# Nanobody swaps against an Asgard thioredoxin-like protein

The target was a thioredoxin-like fold domain-containing protein from the Asgard group.

Target sequence: MKLKIFTKVDCPNCPLAKALGKKFETNGTAVEWYDLDEEEGLMEAVYHDVLSTPSLLVFTENDTLAKAWHGKVPEENELKKALKIEE

Starting nanobody, numbered sequentially along the chain: QVQLVESGGALVQPGGSLRLSCAASGFTSSNSETRWYRQAPGKEREWVAYILRRSGKTSYEDSVKGRFTISRDDARNTVYLQMNSLKPEDTAVYYCAKYDVIPDDGISPSWGQGTQVTVSS

Predicted starting complex, target first:
């Protein structure tokens, strides 16, 4: 399972998304960070139809989208469940 | 709001060339991506090419590589699609879409109305 997190500057809830993603990354989750203010982040966001920030997308190892939160930050337990992390 | 107007679609012979234009008006962001899509009758819309505004980086769908070239004129807020060596399978309505990074909302997409390209003898 892999987590893609999309953020930008001037984004009120992006600090919360960054804190949550860092917690999971520190605990061994594969996390990819995409900044919409950079062209590579814009390109990735357009590719995945991500139009709002923050957005968190969970992918399987086959690169299939398993779960998405657009324009909001999930609860930690919701993200654990989507990533199939055992409590 | 960004408004997009496509133009340049026409009837052409196989092997011919066309140049499509996508002119943008209204507020635009310096951090944006413009794409051409096409939709043939009875088929789903498919991606053709894109260009990133800052770097000018481009990419193409495999079936058009070497034949189509996307370019821009920033002074006119216009993106072009030069189509060479046209084939009957290139027949479609061509659409441009523009994705602008904006404050607080993320990305604002805009779409044109489309321009018809027909390649037939």
């Amino acid at each position: 399972m892999k987590l893609k997190i999309f953020t930008k500057v001037d984004c009120p809830n992006c600090p919360l998304a960054k804190a949550l993603g860092k917690k999971f990354e520190t605990n061994g989750t594969a996390v990819e960070w995409y900044d919409l203010d950079e062209e590579e982040g814009l390109m990735e966001a357009v590719y995945h139809d991500v139009l709002s920030t923050p957005s968190l997308l969970v992918f399987t190892e086959n690169d299939t989208l398993a779960k998405a939160w657009h324009g909001k930050v999930p609860e930690e337990n919701e993200l654990k469940k989507a990533l199939k992390i055992e409590e | 709001q960004v408004q997009l107007v496509e133009s340049g679609g026409a009837l052409v012979q196989p092997g011919g060339s066309l140049r499509l234009s996508c002119a943008a008006s209204g507020f635009t962001s310096s951090n944006s991506e413009t794409r051409w899509y096409r939709q043939a009758p009875g088929k789903e819309r498919e991606w053709v090419a894109y260009i990133l505004r800052r770097s000018g980086k481009t990419s193409y769908e495999d079936s058009v590589k070497g034949r189509f070239t996307i370019s821009r004129d920033d002074a006119r807020n216009t993106v072009y699609l030069q189509m060479n060596s046209l084939k009957p399978e290139d027949t479609a309505v061509y659409y441009c879409a523009k994705y602008d990074v904006i404050p607080d909302d993320g990305i604002s997409p805009s779409w044109g109305q489309g321009t018809q390209v027909t390649v037939s003898s």

All structures, and every gain, loss or lack of change in binding, were computed rather than measured.

## CDR1 and the target's L36–L42 stretch

The binder swap N31D greatly reduced predicted binding relative to the starting nanobody, which served as the reference. In CDR1, N31 had hydrogen-bonded to the backbone of target L36, whereas the aspartate design could not be placed reliably on the target. Aspartate lacks the amide's hydrogen-bond donor, and its negative charge probably sat poorly beside the target's acidic D37, E38 and E39.

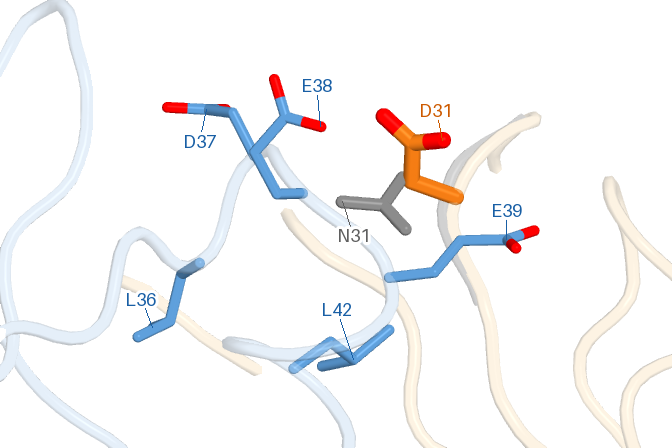
N31D is shown with the old side chain in gray, the new one in orange, and target L36, D37, E38, E39 and L42 in blue. Only one of the repeated predictions is pictured each time, with dashes for its possible hydrogen bonds; the discussion ignores those that don't recur across predictions.

With T34R, also in CDR1, predicted binding improved, and this design became the reference. Neither threonine nor arginine made a lasting contact with the target. However, binder N31 gained a hydrogen bond to the backbone of target E38 and began to pack against target L42. The benefit may therefore have been indirect, through a change in how the loop sat.

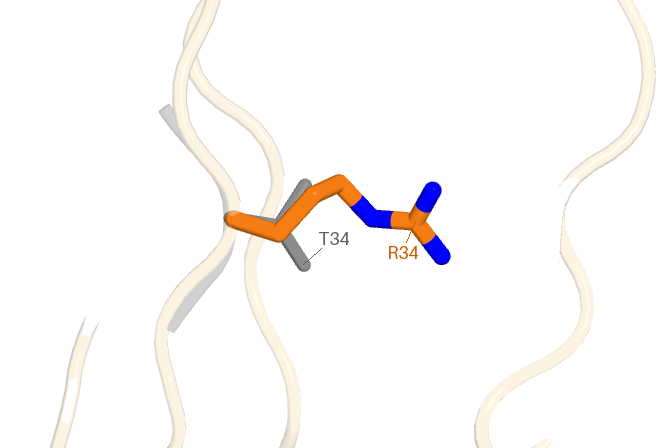
T34R is shown on the binder, with no target residue close enough to be drawn.

## CDR3 and CDR2 at the target's helix and loops

Y99V in CDR3 was predicted to destabilize the complex severely and was dropped. The tyrosine had rested against target V46 and L51, and with valine no dependable binding arrangement emerged. A short, branched side chain presumably could not stand in for the ring on this hydrophobic patch.

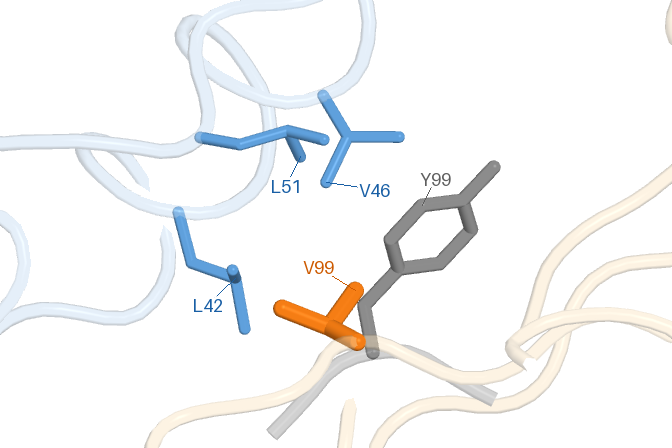
The Y99V variant is laid onto the earlier design's pose, beside target L42, V46 and L51.

The CDR2 swap S55H sharply reduced predicted binding. Serine had held target E39 through hydrogen bonds from both its backbone and its hydroxyl, while the histidine design's position on the target was uncertain. The bulkier ring may have been unable to reproduce that close fit around the carboxylate, and serine stayed.

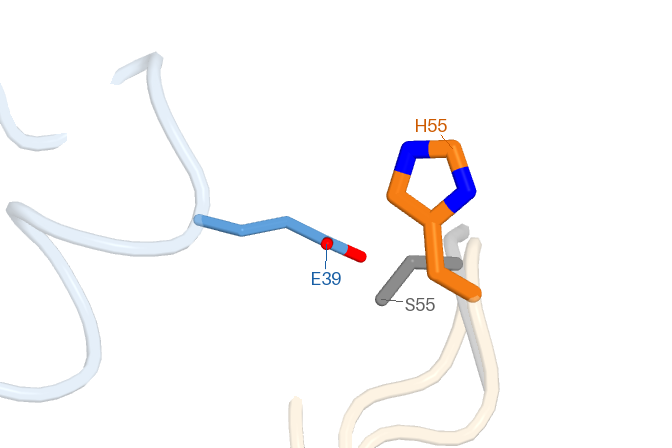
Binder swap S55H is shown next to target E39.

D104Y in CDR3 left predicted binding essentially unchanged. The backbone-to-backbone hydrogen bond with target D10 survived, and the new ring lay against target D10 and P12. This added packing brought no clear benefit, so the reference kept its aspartate.

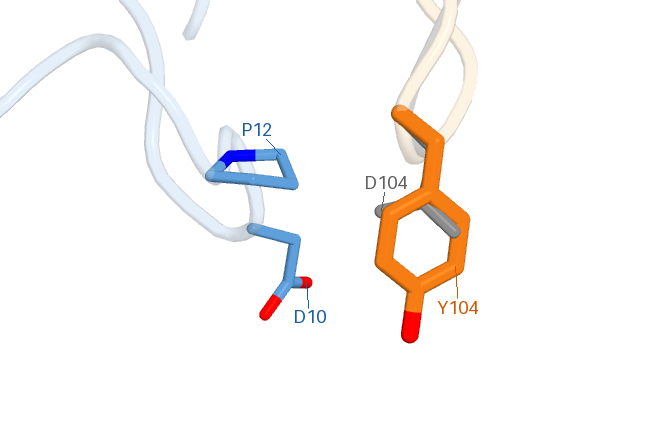
Binder swap D104Y is shown with target D10 and P12.

## The helical face from E39 to V46

Predicted binding fell with L52F in CDR2. Leucine had packed against target E39, and phenylalanine touched both E39 and M43. The wider contact did not account for the loss, although a rigid ring may have fitted this surface less comfortably. Leucine was retained.

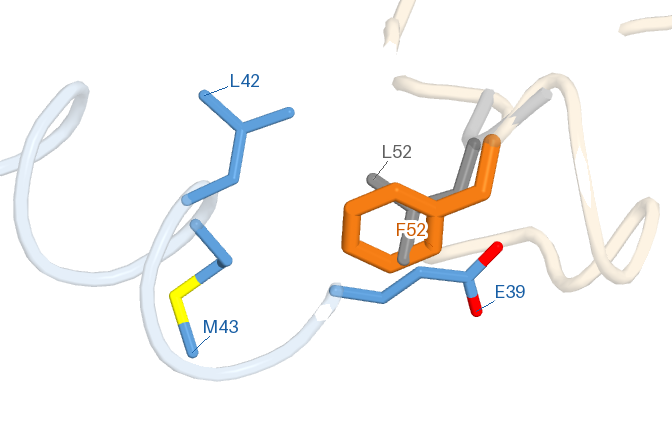
Binder swap L52F is shown beside target E39, L42 and M43.

R35Y, at the end of CDR1, was predicted to destabilize the complex strongly and was not kept. Arginine had leaned on target V46, but the tyrosine design yielded no trustworthy model of the complex. Arginine's flexibility, or its positive charge near an acidic target, could have mattered more than that modest contact implied.

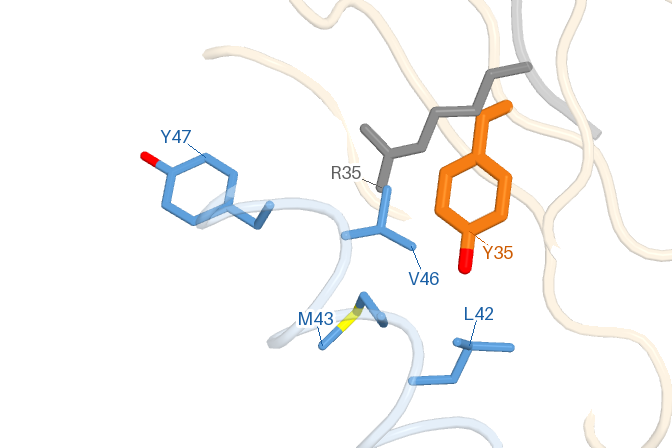
Binder swap R35Y is shown with target L42, M43, V46 and Y47.

The CDR1 swap E33M was predicted to stabilize the complex, and it joined T34R in the reference. Glutamate had packed against target L42 and V46, and methionine kept both contacts while also reaching M43. These target residues formed a hydrophobic face of the helix. A flexible, nonpolar side chain probably suited it better than a carboxylate, which is costly to remove from water.

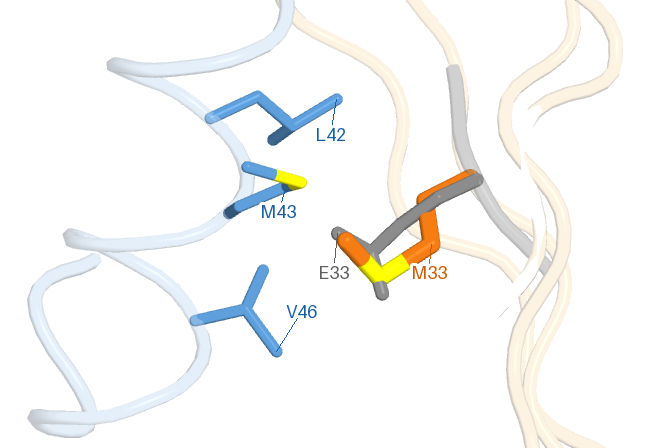
Binder swap E33M is shown against target L42, M43 and V46.

L52I in CDR2 reduced predicted binding by a large margin, leaving the reference as it was. Leucine by now touched both E39 and M43 of the target, and so did isoleucine. The losses lay elsewhere: binder N31 gave up its hydrogen bond to the target E38 backbone, and binder R54 lost both its backbone hydrogen bond and its packing with target E39. Moving the side-chain branch closer to the main chain seems to have disturbed these neighbours.

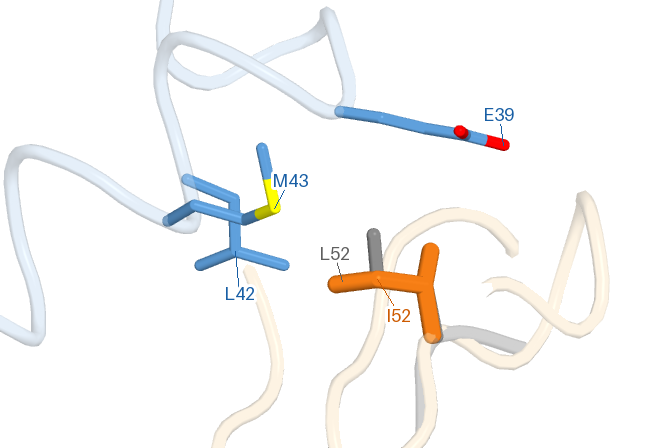
Binder swap L52I is shown near target E39, L42 and M43.

## The acidic D37–E40 patch and nearby loops

A design combining K57R in CDR2 with D104Y in CDR3 improved predicted binding, and both swaps entered the reference. Lysine had made no persistent target contact, whereas arginine formed a salt bridge with target E40 and packed against M43. Binder Y104 simply kept the main-chain hydrogen bond to target D10. The new contacts, along with the earlier neutral result for D104Y, pointed toward K57R, but that swap was never tested alone and a joint effect remained possible.

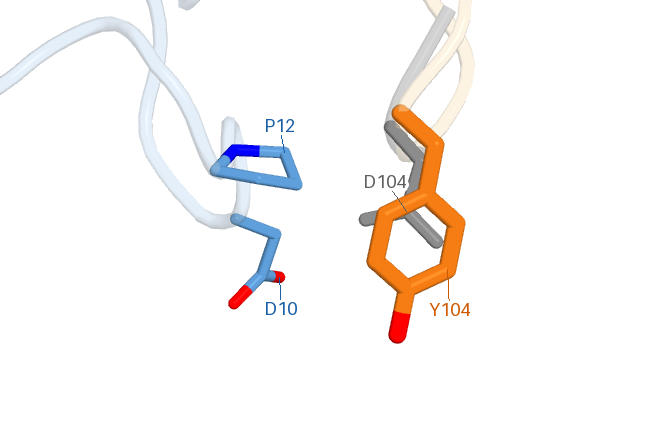
D104Y, one of the paired binder swaps, is shown with target D10 and P12.

N31R in CDR1 caused a steep drop in predicted binding and was discarded. Asparagine had hydrogen-bonded to the backbones of target L36 and E38 while packing against E39 and L42. Arginine traded all of this for a backbone hydrogen bond and packing at target D37. In addition, binder M33 lost touch with target M43, and binder R54 lost its own bond to the D37 backbone. Since both charged replacements fared badly, the position appeared to favor a compact, neutral amide.

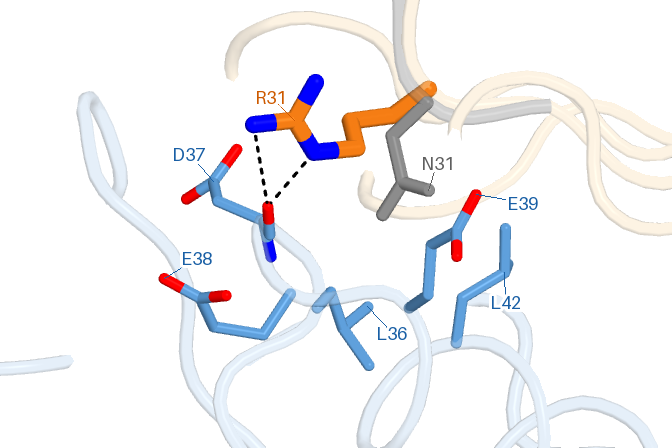
Binder swap N31R is shown among target L36, D37, E38, E39 and L42.

Together, S55R in CDR2 and I107W in CDR3 were predicted to destabilize the complex greatly, and neither was carried forward. Binder S55 had hydrogen-bonded to target E39, while binder I107 had nestled among target L36, L42 and L51 and paired its backbone with that of L51. The double variant settled into no convincing pose. Both swaps added bulk at closely fitted sites, but this design alone could not separate their effects.

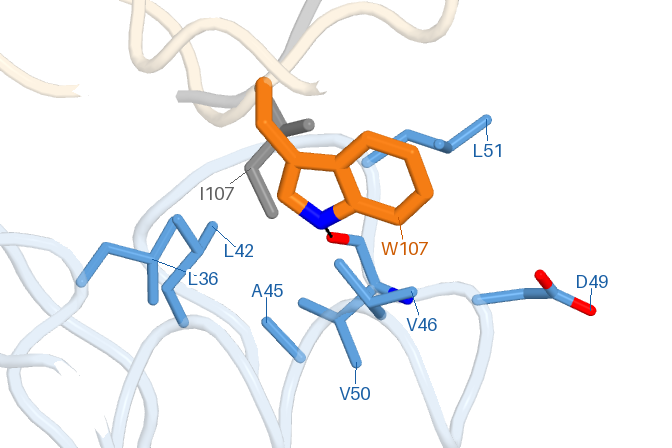
I107W, one of the paired binder swaps, is shown with target L36, L42, A45, V46, D49, V50 and L51.

Predicted binding stayed about level after P103Q in CDR3. Proline had only grazed target K8 and D10. Glutamine made a backbone hydrogen bond to K8, and both hydrogen-bonded to and packed against D10, but binder Y104 lost its main-chain bond to D10. The gains and the loss may have cancelled out, and the reference kept proline.

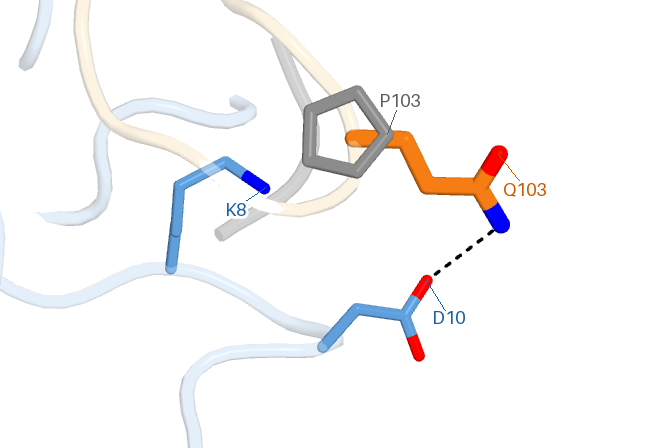
Binder swap P103Q is shown beside target K8 and D10.

## The hydrophobic patch around L42, V46 and L51

Y99A in CDR3 reduced predicted binding, so tyrosine stayed. The ring had packed against target V46, whereas alanine only brushed L42 and V46. Both smaller residues tried here did worse than tyrosine, suggesting that its reach mattered. Size was probably not the whole explanation, because valine had cost more, albeit against an earlier reference.

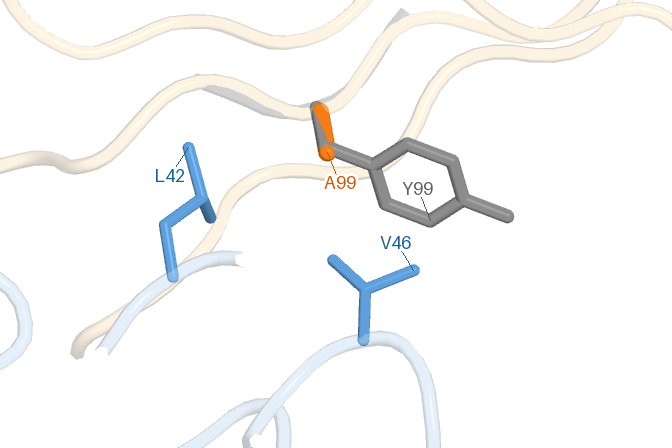
Binder swap Y99A is shown with target L42 and V46.

The CDR3 swap I107M was predicted to destabilize the complex and was set aside. Methionine preserved the backbone pairing with target L51 and the packing on L42 and L51, but it left L36 and touched A45 and V46 instead. Isoleucine's contact with target L36, or its more rigid shape, was plausibly worth more than the extra reach along the helix.

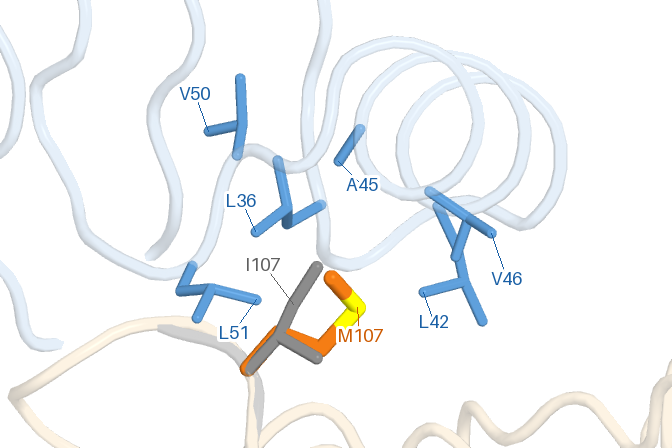
Binder swap I107M is shown among target L36, L42, A45, V46, V50 and L51.

## CDR2 at target E39 and E40

On its own, S55R reduced predicted binding and was not adopted. Arginine formed salt bridges with target E39 and E40, replacing the hydrogen bonds that serine's backbone and hydroxyl had made to E39. As with histidine, the likely problem was the loss of a snug polar fit, which complementary charge did not repay. The decline was smaller than for S55R with I107W, suggesting that tryptophan had added harm in that pair.

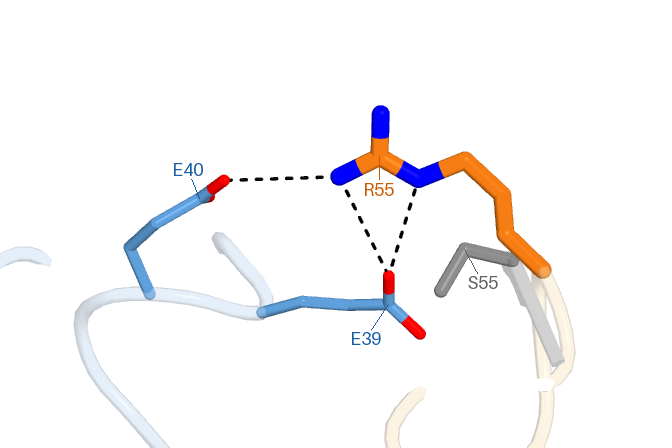
Binder swap S55R is shown next to target E39 and E40.

## The whole interface

The best design overall carried E33M, T34R, K57R and D104Y. Its predicted binding was greatly improved over that of the starting nanobody, and its interface was modelled with confidence.

Final sequence: QVQLVESGGALVQPGGSLRLSCAASGFTSSNSMRRWYRQAPGKEREWVAYILRRSGRTSYEDSVKGRFTISRDDARNTVYLQMNSLKPEDTAVYYCAKYDVIPYDGISPSWGQGTQVTVSS

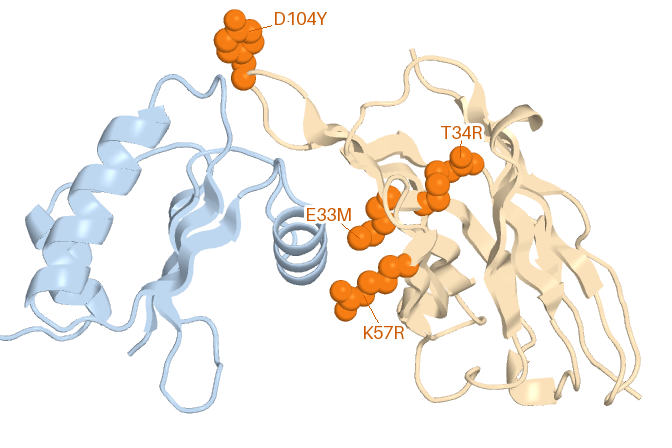
The whole final complex is shown with the target in pale blue, the binder in pale orange, and the side chains that differ from the start as orange spheres.

The predictions favored a binder that covered the target's hydrophobic L36, L42, M43, V46 and L51 with side chains of well-matched shape. On the binder, that meant methionine over glutamate at 33, leucine at 52, a tyrosine ring at 99 and isoleucine at 107, with arginine retained at 35. Binder Y50, V101 and P109 also packed on this surface but were never varied.

Along the target's acidic D37–E40 stretch, the models preferred small, neutral hydrogen-bonding residues at binder positions 31 and 55, supported by the contacts of binder R54. Arginine appeared to suit position 57, where it reached target E40, and helped at 34 without steady contact. The target's K8 and D10 were held by the backbone of binder I102 and Y104, and single swaps at 103 and 104 made little difference.

The predictions argued against either charge at binder position 31, bulk at 55, a smaller residue at 99, aromatic replacements at 35 or 52, and probably tryptophan at 107. Even the conservative swaps L52I and I107M were disfavored. Overall, they favored keeping the existing hydrogen bonds and close packing intact, and adding contacts only where these were left undisturbed.